Side-chain replacements in an antibody against a bacterial GIY-YIG protein

The site on this bacterial GIY-YIG domain-containing protein mixes lysines and arginines with exposed aromatic rings. A binder has to cover the rings without stripping water from charged groups that then lack a partner. The binder here is an antibody Fv.

Target sequence: MPNNERATAENLHHVYILKCSDGKSYTGCTNNLSNRLARHRKGQVHFTKSRLPVELITYITFNDKYKAYQFEKYLKSGSGRAFMNKRLI

Starting Fv: VH: EVQLVESGGGLVQPGGSLRLSCAASGFTLDDYSMHWVRQATGKGLEWVSGIDTGGATEYPDSVKGRFTISRENAKNSLYLQMNSLRAGDTAVYYCARFESMPGDDTYEYDVWGQGTTVTVSS VL: DIQMTQSPSTLSASVGDRVTITCRASQSIEDELAWYQQKPGKAPKLLIYKASTLQSGVPSRFSGSGSGTEFTLTISSLQPDDFATYYCKQFYTSITFGQGTKVEIK

A model of the two together, with the target as the first chain:
Amino acid sequence: MPNNERATAENLHHVYILKCSDGKSYTGCTNNLSNRLARHRKGQVHFTKSRLPVELITYITFNDKYKAYQFEKYLKSGSGRAFMNKRLI
Amino acid sequence: EVQLVESGGGLVQPGGSLRLSCAASGFTLDDYSMHWVRQATGKGLEWVSGIDTGGATEYPDSVKGRFTISRENAKNSLYLQMNSLRAGDTAVYYCARFESMPGDDTYEYDVWGQGTTVTVSS
Amino acid sequence: DIQMTQSPSTLSASVGDRVTITCRASQSIEDELAWYQQKPGKAPKLLIYKASTLQSGVPSRFSGSGSGTEFTLTISSLQPDDFATYYCKQFYTSITFGQGTKVEIK
Repeated sequence: MPNNERATAENLHHVYILKCSDGKSYTGCTNNLSNRLARHRKGQVHFTKSRLPVELITYITFNDKYKAYQFEKYLKSGSGRAFMNKRLI
Repeated sequence: EVQLVESGGGLVQPGGSLRLSCAASGFTLDDYSMHWVRQATGKGLEWVSGIDTGGATEYPDSVKGRFTISRENAKNSLYLQMNSLRAGDTAVYYCARFESMPGDDTYEYDVWGQGTTVTVSS
Repeated sequence: DIQMTQSPSTLSASVGDRVTITCRASQSIEDELAWYQQKPGKAPKLLIYKASTLQSGVPSRFSGSGSGTEFTLTISSLQPDDFATYYCKQFYTSITFGQGTKVEIK
């Protein structure tokens, strides 16, 4: 089957964690991580534009959009934030 | 089942202060981004504050320095402290849950309160 | 900030009509556009997000399209429950709403 990097990136979903200038993290999910990071660094993302610079700490890739979505929601919950702080950042 | 209930609106003079409350039920407020959105009579909607799951807060220039969003996890409640109020702050104030949707960093307001009215008049 | 301009401001229509509302962004917002419905005395309700994705529980007569700077909300056959004001919202760099389109009974 033809391997189209843009189509492949659209099918893969990345849950990513940034360290922001305020010392706090931002968690997001995207199918195009390089484009999304560029937007963050340019001040084009609402959640982080006042918290620049940002640094990518880590990301986890899923081949299922809804598993990525559920993991993002988990990391934003109380128990997920504890896991993230202890194991991922 | 999932519900937001605002309170604390009222009449206040220009330069005055008011604290709005929003009680959440059916979900843990601290697990979600929460926003305040206002609507002046006969006008459109305007975002006025947000607090994300990590506790970071955001404000538009129109209210920055005058409004402070906060939450109290023990009471499952969101607050908006409004200082130095102006006539232009007269509006219905909604609290709303700002939830990620399936998709590429997509966030939308999926739960709203019914609003509380703030009138700034001398 | 990205300005969102809706047209028309007010639209008169009859039950069964096909209704089209447009929203124009002052710069590209890709597909980061949502549509909200608001009835008098009520809070807004999400209809469509990511330009064309229907929110759960929203009737299939609602559809959205567009990308970049121009977006359309369509109601294929207007029902009595659909008389309301409709707002577009962008969340590309900030949060801004259109000024609203009121759909009234003819």

All structures and outcomes are computational predictions, not measurements. Numbering is sequential along each chain; binder residues are marked heavy or light, and all others belong to the target. Each round modifies the parent, the best design so far.

Round 1. Heavy D31G and D105T remove two carboxylates. Heavy Asp31 contacts the target's Ser77 and Gly78, while heavy Asp105 hydrogen-bonds to Tyr16 and Cys29 and pairs with Arg36. Predicted binding is greatly reduced, and the parent stays. The variant cannot be placed reliably on the target; either aspartate may be an anchor.

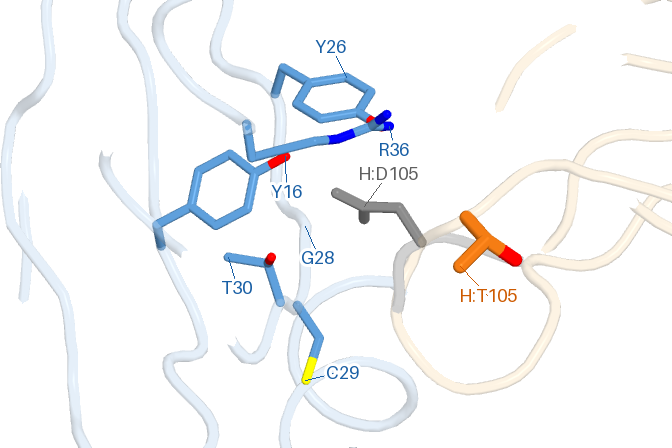
Heavy D105T, with the old side chain gray, the new one orange, and target residues including Tyr16, Cys29 and Arg36 blue. Throughout, dashed lines are the polar contacts of just the one model drawn; the text goes by what most predictions agree on, which may be fewer bonds.

Round 2. Heavy P102L replaces a CDR-H3 proline lying against Tyr66 and Tyr69. The variant ranks better and becomes the parent. Leucine meets the same rings, although heavy Asp104 loses contacts with Thr30 and Asn31. A larger, more flexible aliphatic group may fit this helical face more closely.

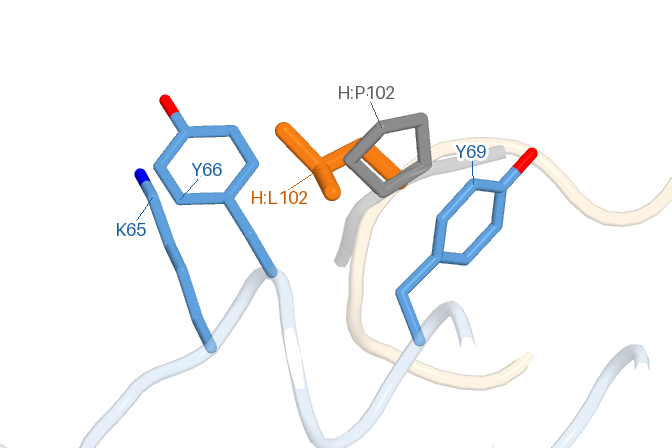
Heavy P102L beside target Lys65, Tyr66 and Tyr69.

Round 3. Heavy G55D alters a glycine grazing Lys24, and light Y92Q a tyrosine that rests on Arg39 and bonds to it through the backbone. The predicted effect is negative, so neither is kept. The aspartate finds no lasting partner, and the glutamine only skims Arg39 and His46. The loosened hold on Arg39 is a plausible cause.

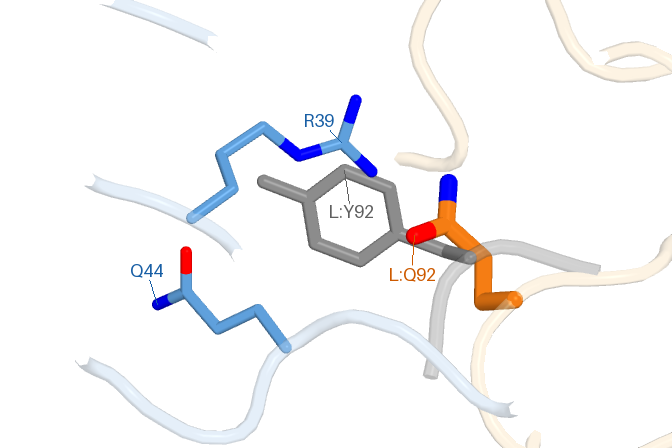
Light Y92Q near target Arg39 and Gln44.

Round 4. Heavy E58D shortens a glutamate touching His46 and hydrogen-bonded to Ser50, while heavy L102P reverts the leucine against Tyr66 and Tyr69. A predicted loss leaves the parent in place. Aspartate retains only His46, and proline only Tyr69. Undoing round 2 could explain the loss by itself.

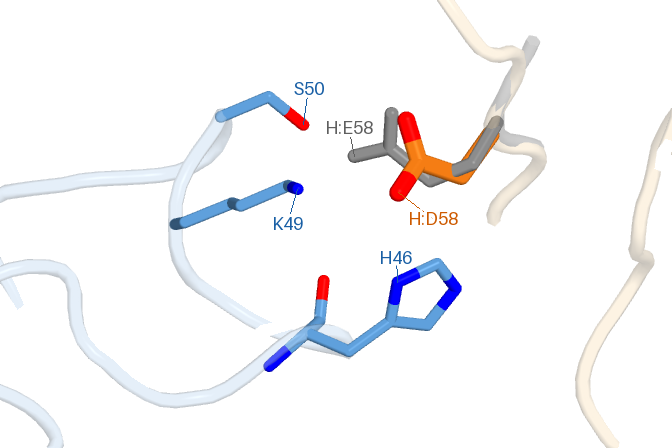
Heavy E58D with target His46, Lys49 and Ser50.

Round 5. Heavy T53Y, F98Y, S100R and G103N come together. The threonine contacts Lys76, the phenylalanine covers Phe47, the serine bonds to Tyr69 and Glu72, and the glycine brushes Cys29 and Tyr69. The set ranks far worse and is dropped. Heavy Tyr53 gains bonds to Thr27 and Arg81, and heavy Arg100 pairs with Glu72 but sits close to Lys76. The binder shifts, perhaps through charge repulsion or added bulk.

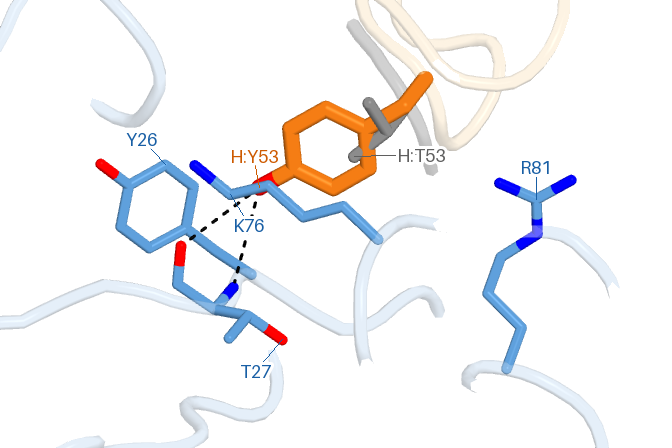
Heavy T53Y among target Tyr26, Thr27, Lys76 and Arg81.

Round 6. Heavy S33T and light S94D replace serines in marginal contact, the first with Phe47 and the second with His46 and Lys49. Predicted binding is improved, and both carry forward. The threonine remains marginal, whereas the aspartate hydrogen-bonds to His46 and forms a salt bridge with Lys49, making it the likelier contributor.

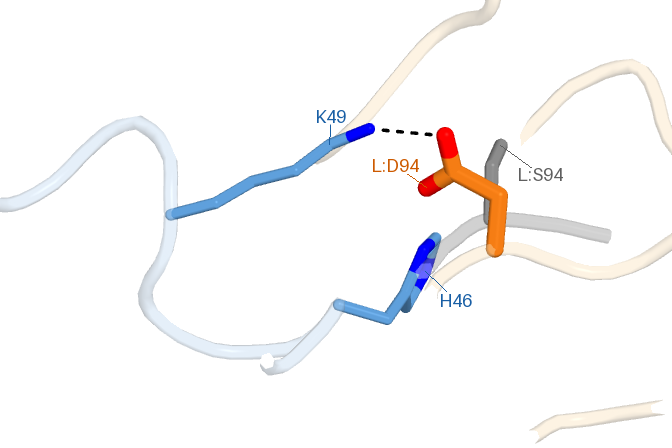
Light S94D beside target His46 and Lys49.

Round 7. Heavy E58D, at the His46 and Ser50 contact, is now paired with light F91E, which removes a ring lying against His46 and Phe47. Predicted binding is essentially unchanged, and the parent is retained. Both new residues make only faint contact, and light Asp94 loses its bonds. In possible compensation, light Glu32 pairs with Arg39 and light Ile95 meets His46.

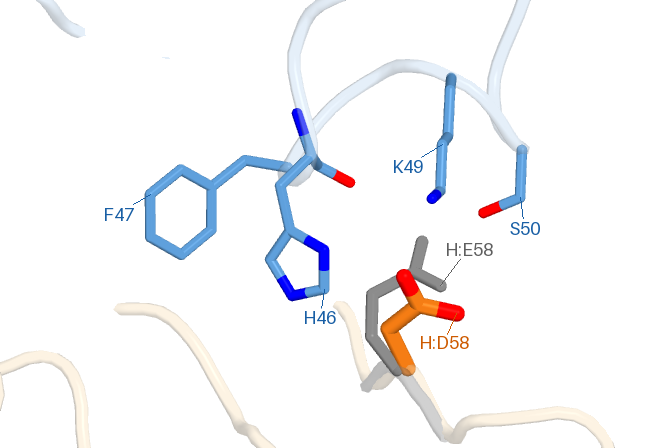
Heavy E58D with target His46, Phe47, Lys49 and Ser50.

Round 8. Heavy G54A, M101F and G103E join light T93S. The heavy positions respectively graze Lys24, graze Tyr69 and lack a regular partner; the light threonine contacts Gln44 and the His46 backbone. A predicted gain makes this the parent. Heavy Glu103 forms a salt bridge with Lys65 and heavy Asp104 reaches His13, while the other new residues scarcely engage. The added charge pair may outweigh the bonds lost elsewhere, though its effect is not isolated.

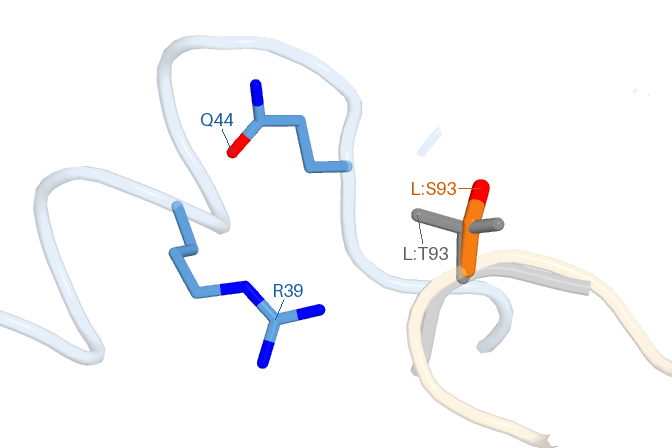
Light T93S near target Arg39 and Gln44.

Round 9. Heavy E58A removes the carboxylate bonded to Ser50, and heavy F101L replaces a ring at the edge of Tyr69. Predicted binding is reduced, and both are discarded. Alanine has no stable contact and leucine stays peripheral, so the missing Ser50 bond is the more apparent explanation.

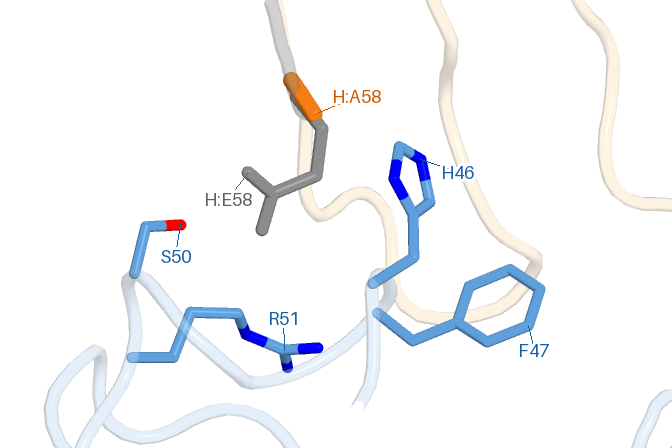
Heavy E58A with target His46, Phe47, Ser50 and Arg51.

Round 10. Heavy D31Y, D104M and Y107D accompany light Y92T. In the parent, heavy Asp31 pairs with Arg81, heavy Asp104 bonds to His13 and Asn31, and light Tyr92 holds Arg39. Heavy Tyr107 lies on Phe47 and bonds to Tyr26, Glu72 and Lys76. The predicted loss is large, and the parent stands. No dependable pose emerges, probably because so much of the interface is disturbed at once.

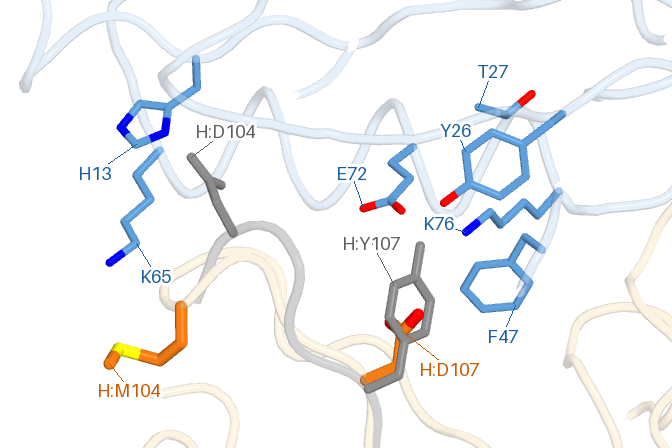
Heavy Y107D and D104M laid onto the parent's pose, with target residues including His13, Tyr26, Phe47 and Glu72.

Round 11. Heavy Y32H changes a tyrosine just reaching Lys73, and light F91E again removes the ring against His46 and Phe47. This pair ranks better and is adopted. Neither new residue engages the target much. Light Glu32 pairs with Arg39 and light Ser93 gains Gln44 and Lys49, while light Asp94 releases His46 and Lys49. The benefit may therefore be indirect, through resettling of the light-chain loops.

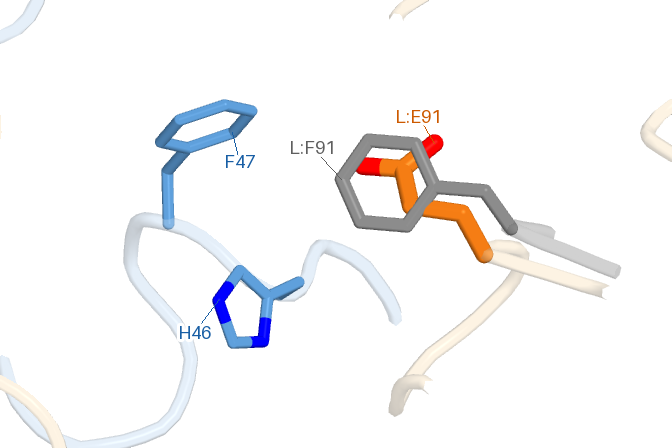
Light F91E beside target His46 and Phe47.

Round 12. Heavy T53I alters the threonine on Lys76, and heavy L102Y the leucine against Lys65, Tyr66 and Tyr69. The predicted effect is strongly negative; neither is kept. Both new residues retain the same partners, so their contacts do not explain the result. Rearranged contacts at heavy Asp104 and heavy Asp105 hint that added bulk disturbs CDR-H3.

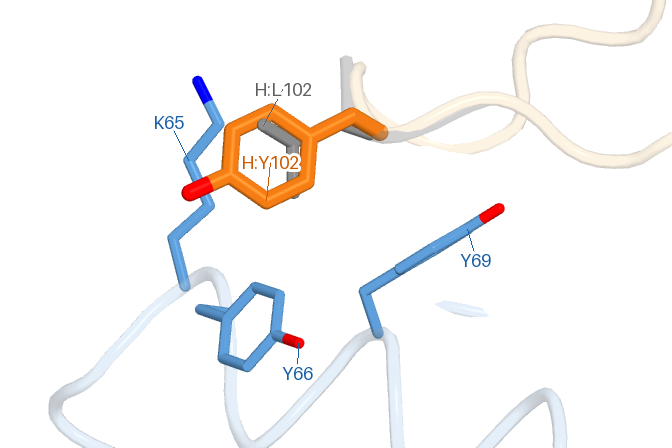
Heavy L102Y against target Lys65, Tyr66 and Tyr69.

Round 13. Heavy S100K alone replaces a serine whose backbone bonds to Tyr69. The variant ranks worse and is set aside. Lysine pairs with Glu72, but the salt bridges from heavy Glu99 to Lys73 and heavy Glu103 to Lys65 disappear. As round 5 also suggests, a long cation here seems to cost more in its surroundings than it earns from Glu72.

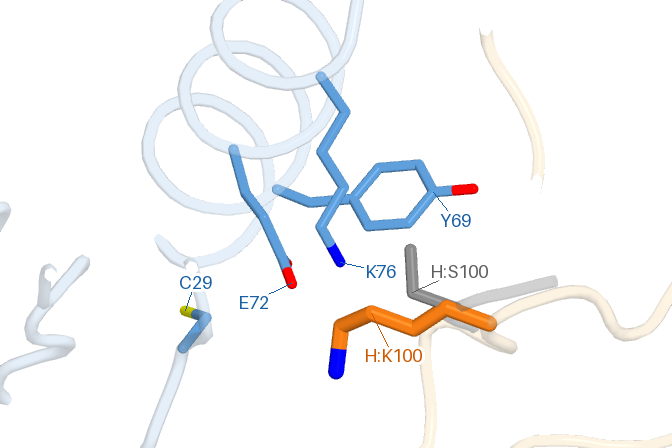
Heavy S100K among target Cys29, Tyr69, Glu72 and Lys76.

Round 14. Heavy A54S modifies an alanine skimming Lys24 and Ser25, and light E30D shortens a glutamate paired with Arg39. The predicted effect is about neutral, and the parent remains. Serine bonds to the Ser25 backbone, while aspartate loses Arg39; the changes may cancel.

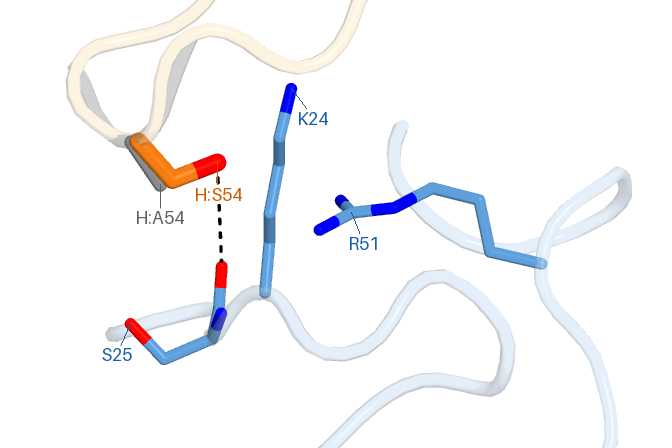
Heavy A54S near target Lys24, Ser25 and Arg51.

Round 15. Heavy A54V and A56L enlarge two CDR-H2 alanines, one bordering Lys24 and Ser25 and the other resting on Arg51. Predicted binding is sharply reduced, and the pair is rejected. Valine engages Lys24 and leucine keeps Arg51, but heavy Asp52 loses its salt bridge to Arg51, as does heavy Glu103 to Lys65. Nonpolar bulk probably displaces these charge pairs.

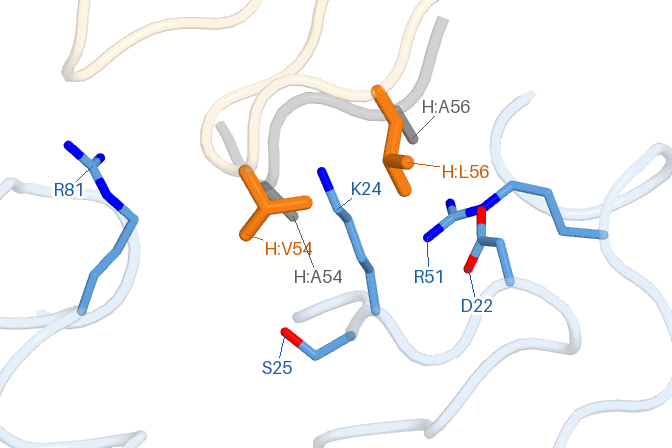
Heavy A56L and A54V with target residues including Lys24, Ser25 and Arg51.

The best design overall comes from round 11. It carries heavy Y32H, S33T, G54A, M101F, P102L and G103E with light F91E, T93S and S94D. It ranks far better than the start, and its interface is predicted with confidence.

Final Fv: VH: EVQLVESGGGLVQPGGSLRLSCAASGFTLDDHTMHWVRQATGKGLEWVSGIDTAGATEYPDSVKGRFTISRENAKNSLYLQMNSLRAGDTAVYYCARFESFLEDDTYEYDVWGQGTTVTVSS VL: DIQMTQSPSTLSASVGDRVTITCRASQSIEDELAWYQQKPGKAPKLLIYKASTLQSGVPSRFSGSGSGTEFTLTISSLQPDDFATYYCKQEYSDITFGQGTKVEIK

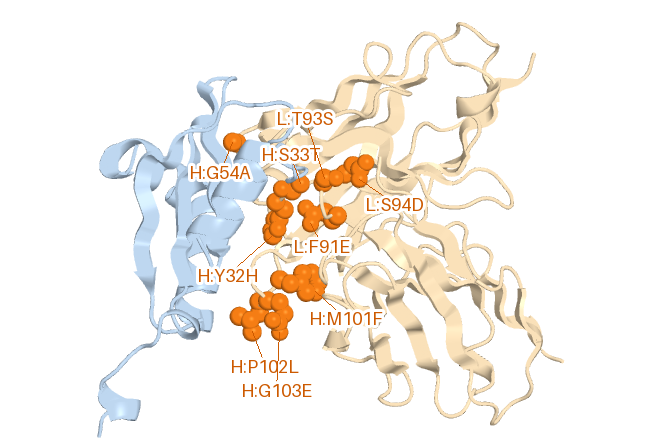
The final complex, with the target pale blue, the binder pale orange and side chains that differ from the start as orange spheres.

For this target, the predictions favor carboxylates placed within reach of its basic residues: heavy Asp31 at Arg81, heavy Asp52 at Arg51, heavy Glu99 at Lys73, heavy Glu103 at Lys65, heavy Asp105 at Arg36, and light Glu30 and light Glu32 at Arg39. Heavy Glu58 and heavy Asp104 add hydrogen bonds. The rings are covered by heavy Leu102 at Tyr66 and Tyr69, the only predicted gain traced to a single replacement, and by aromatic heavy Phe98 and heavy Tyr107 at Phe47. Light Tyr92 appears worth keeping against Arg39.

The predictions disfavor a long cation at heavy position 100. On the less certain evidence of combined replacements, they also disfavor bulk at heavy positions 53, 54 and 56, tyrosine at heavy 102, and removal of the interface aspartates in CDR-H1 and CDR-H3. A new contact is best judged together with those it displaces.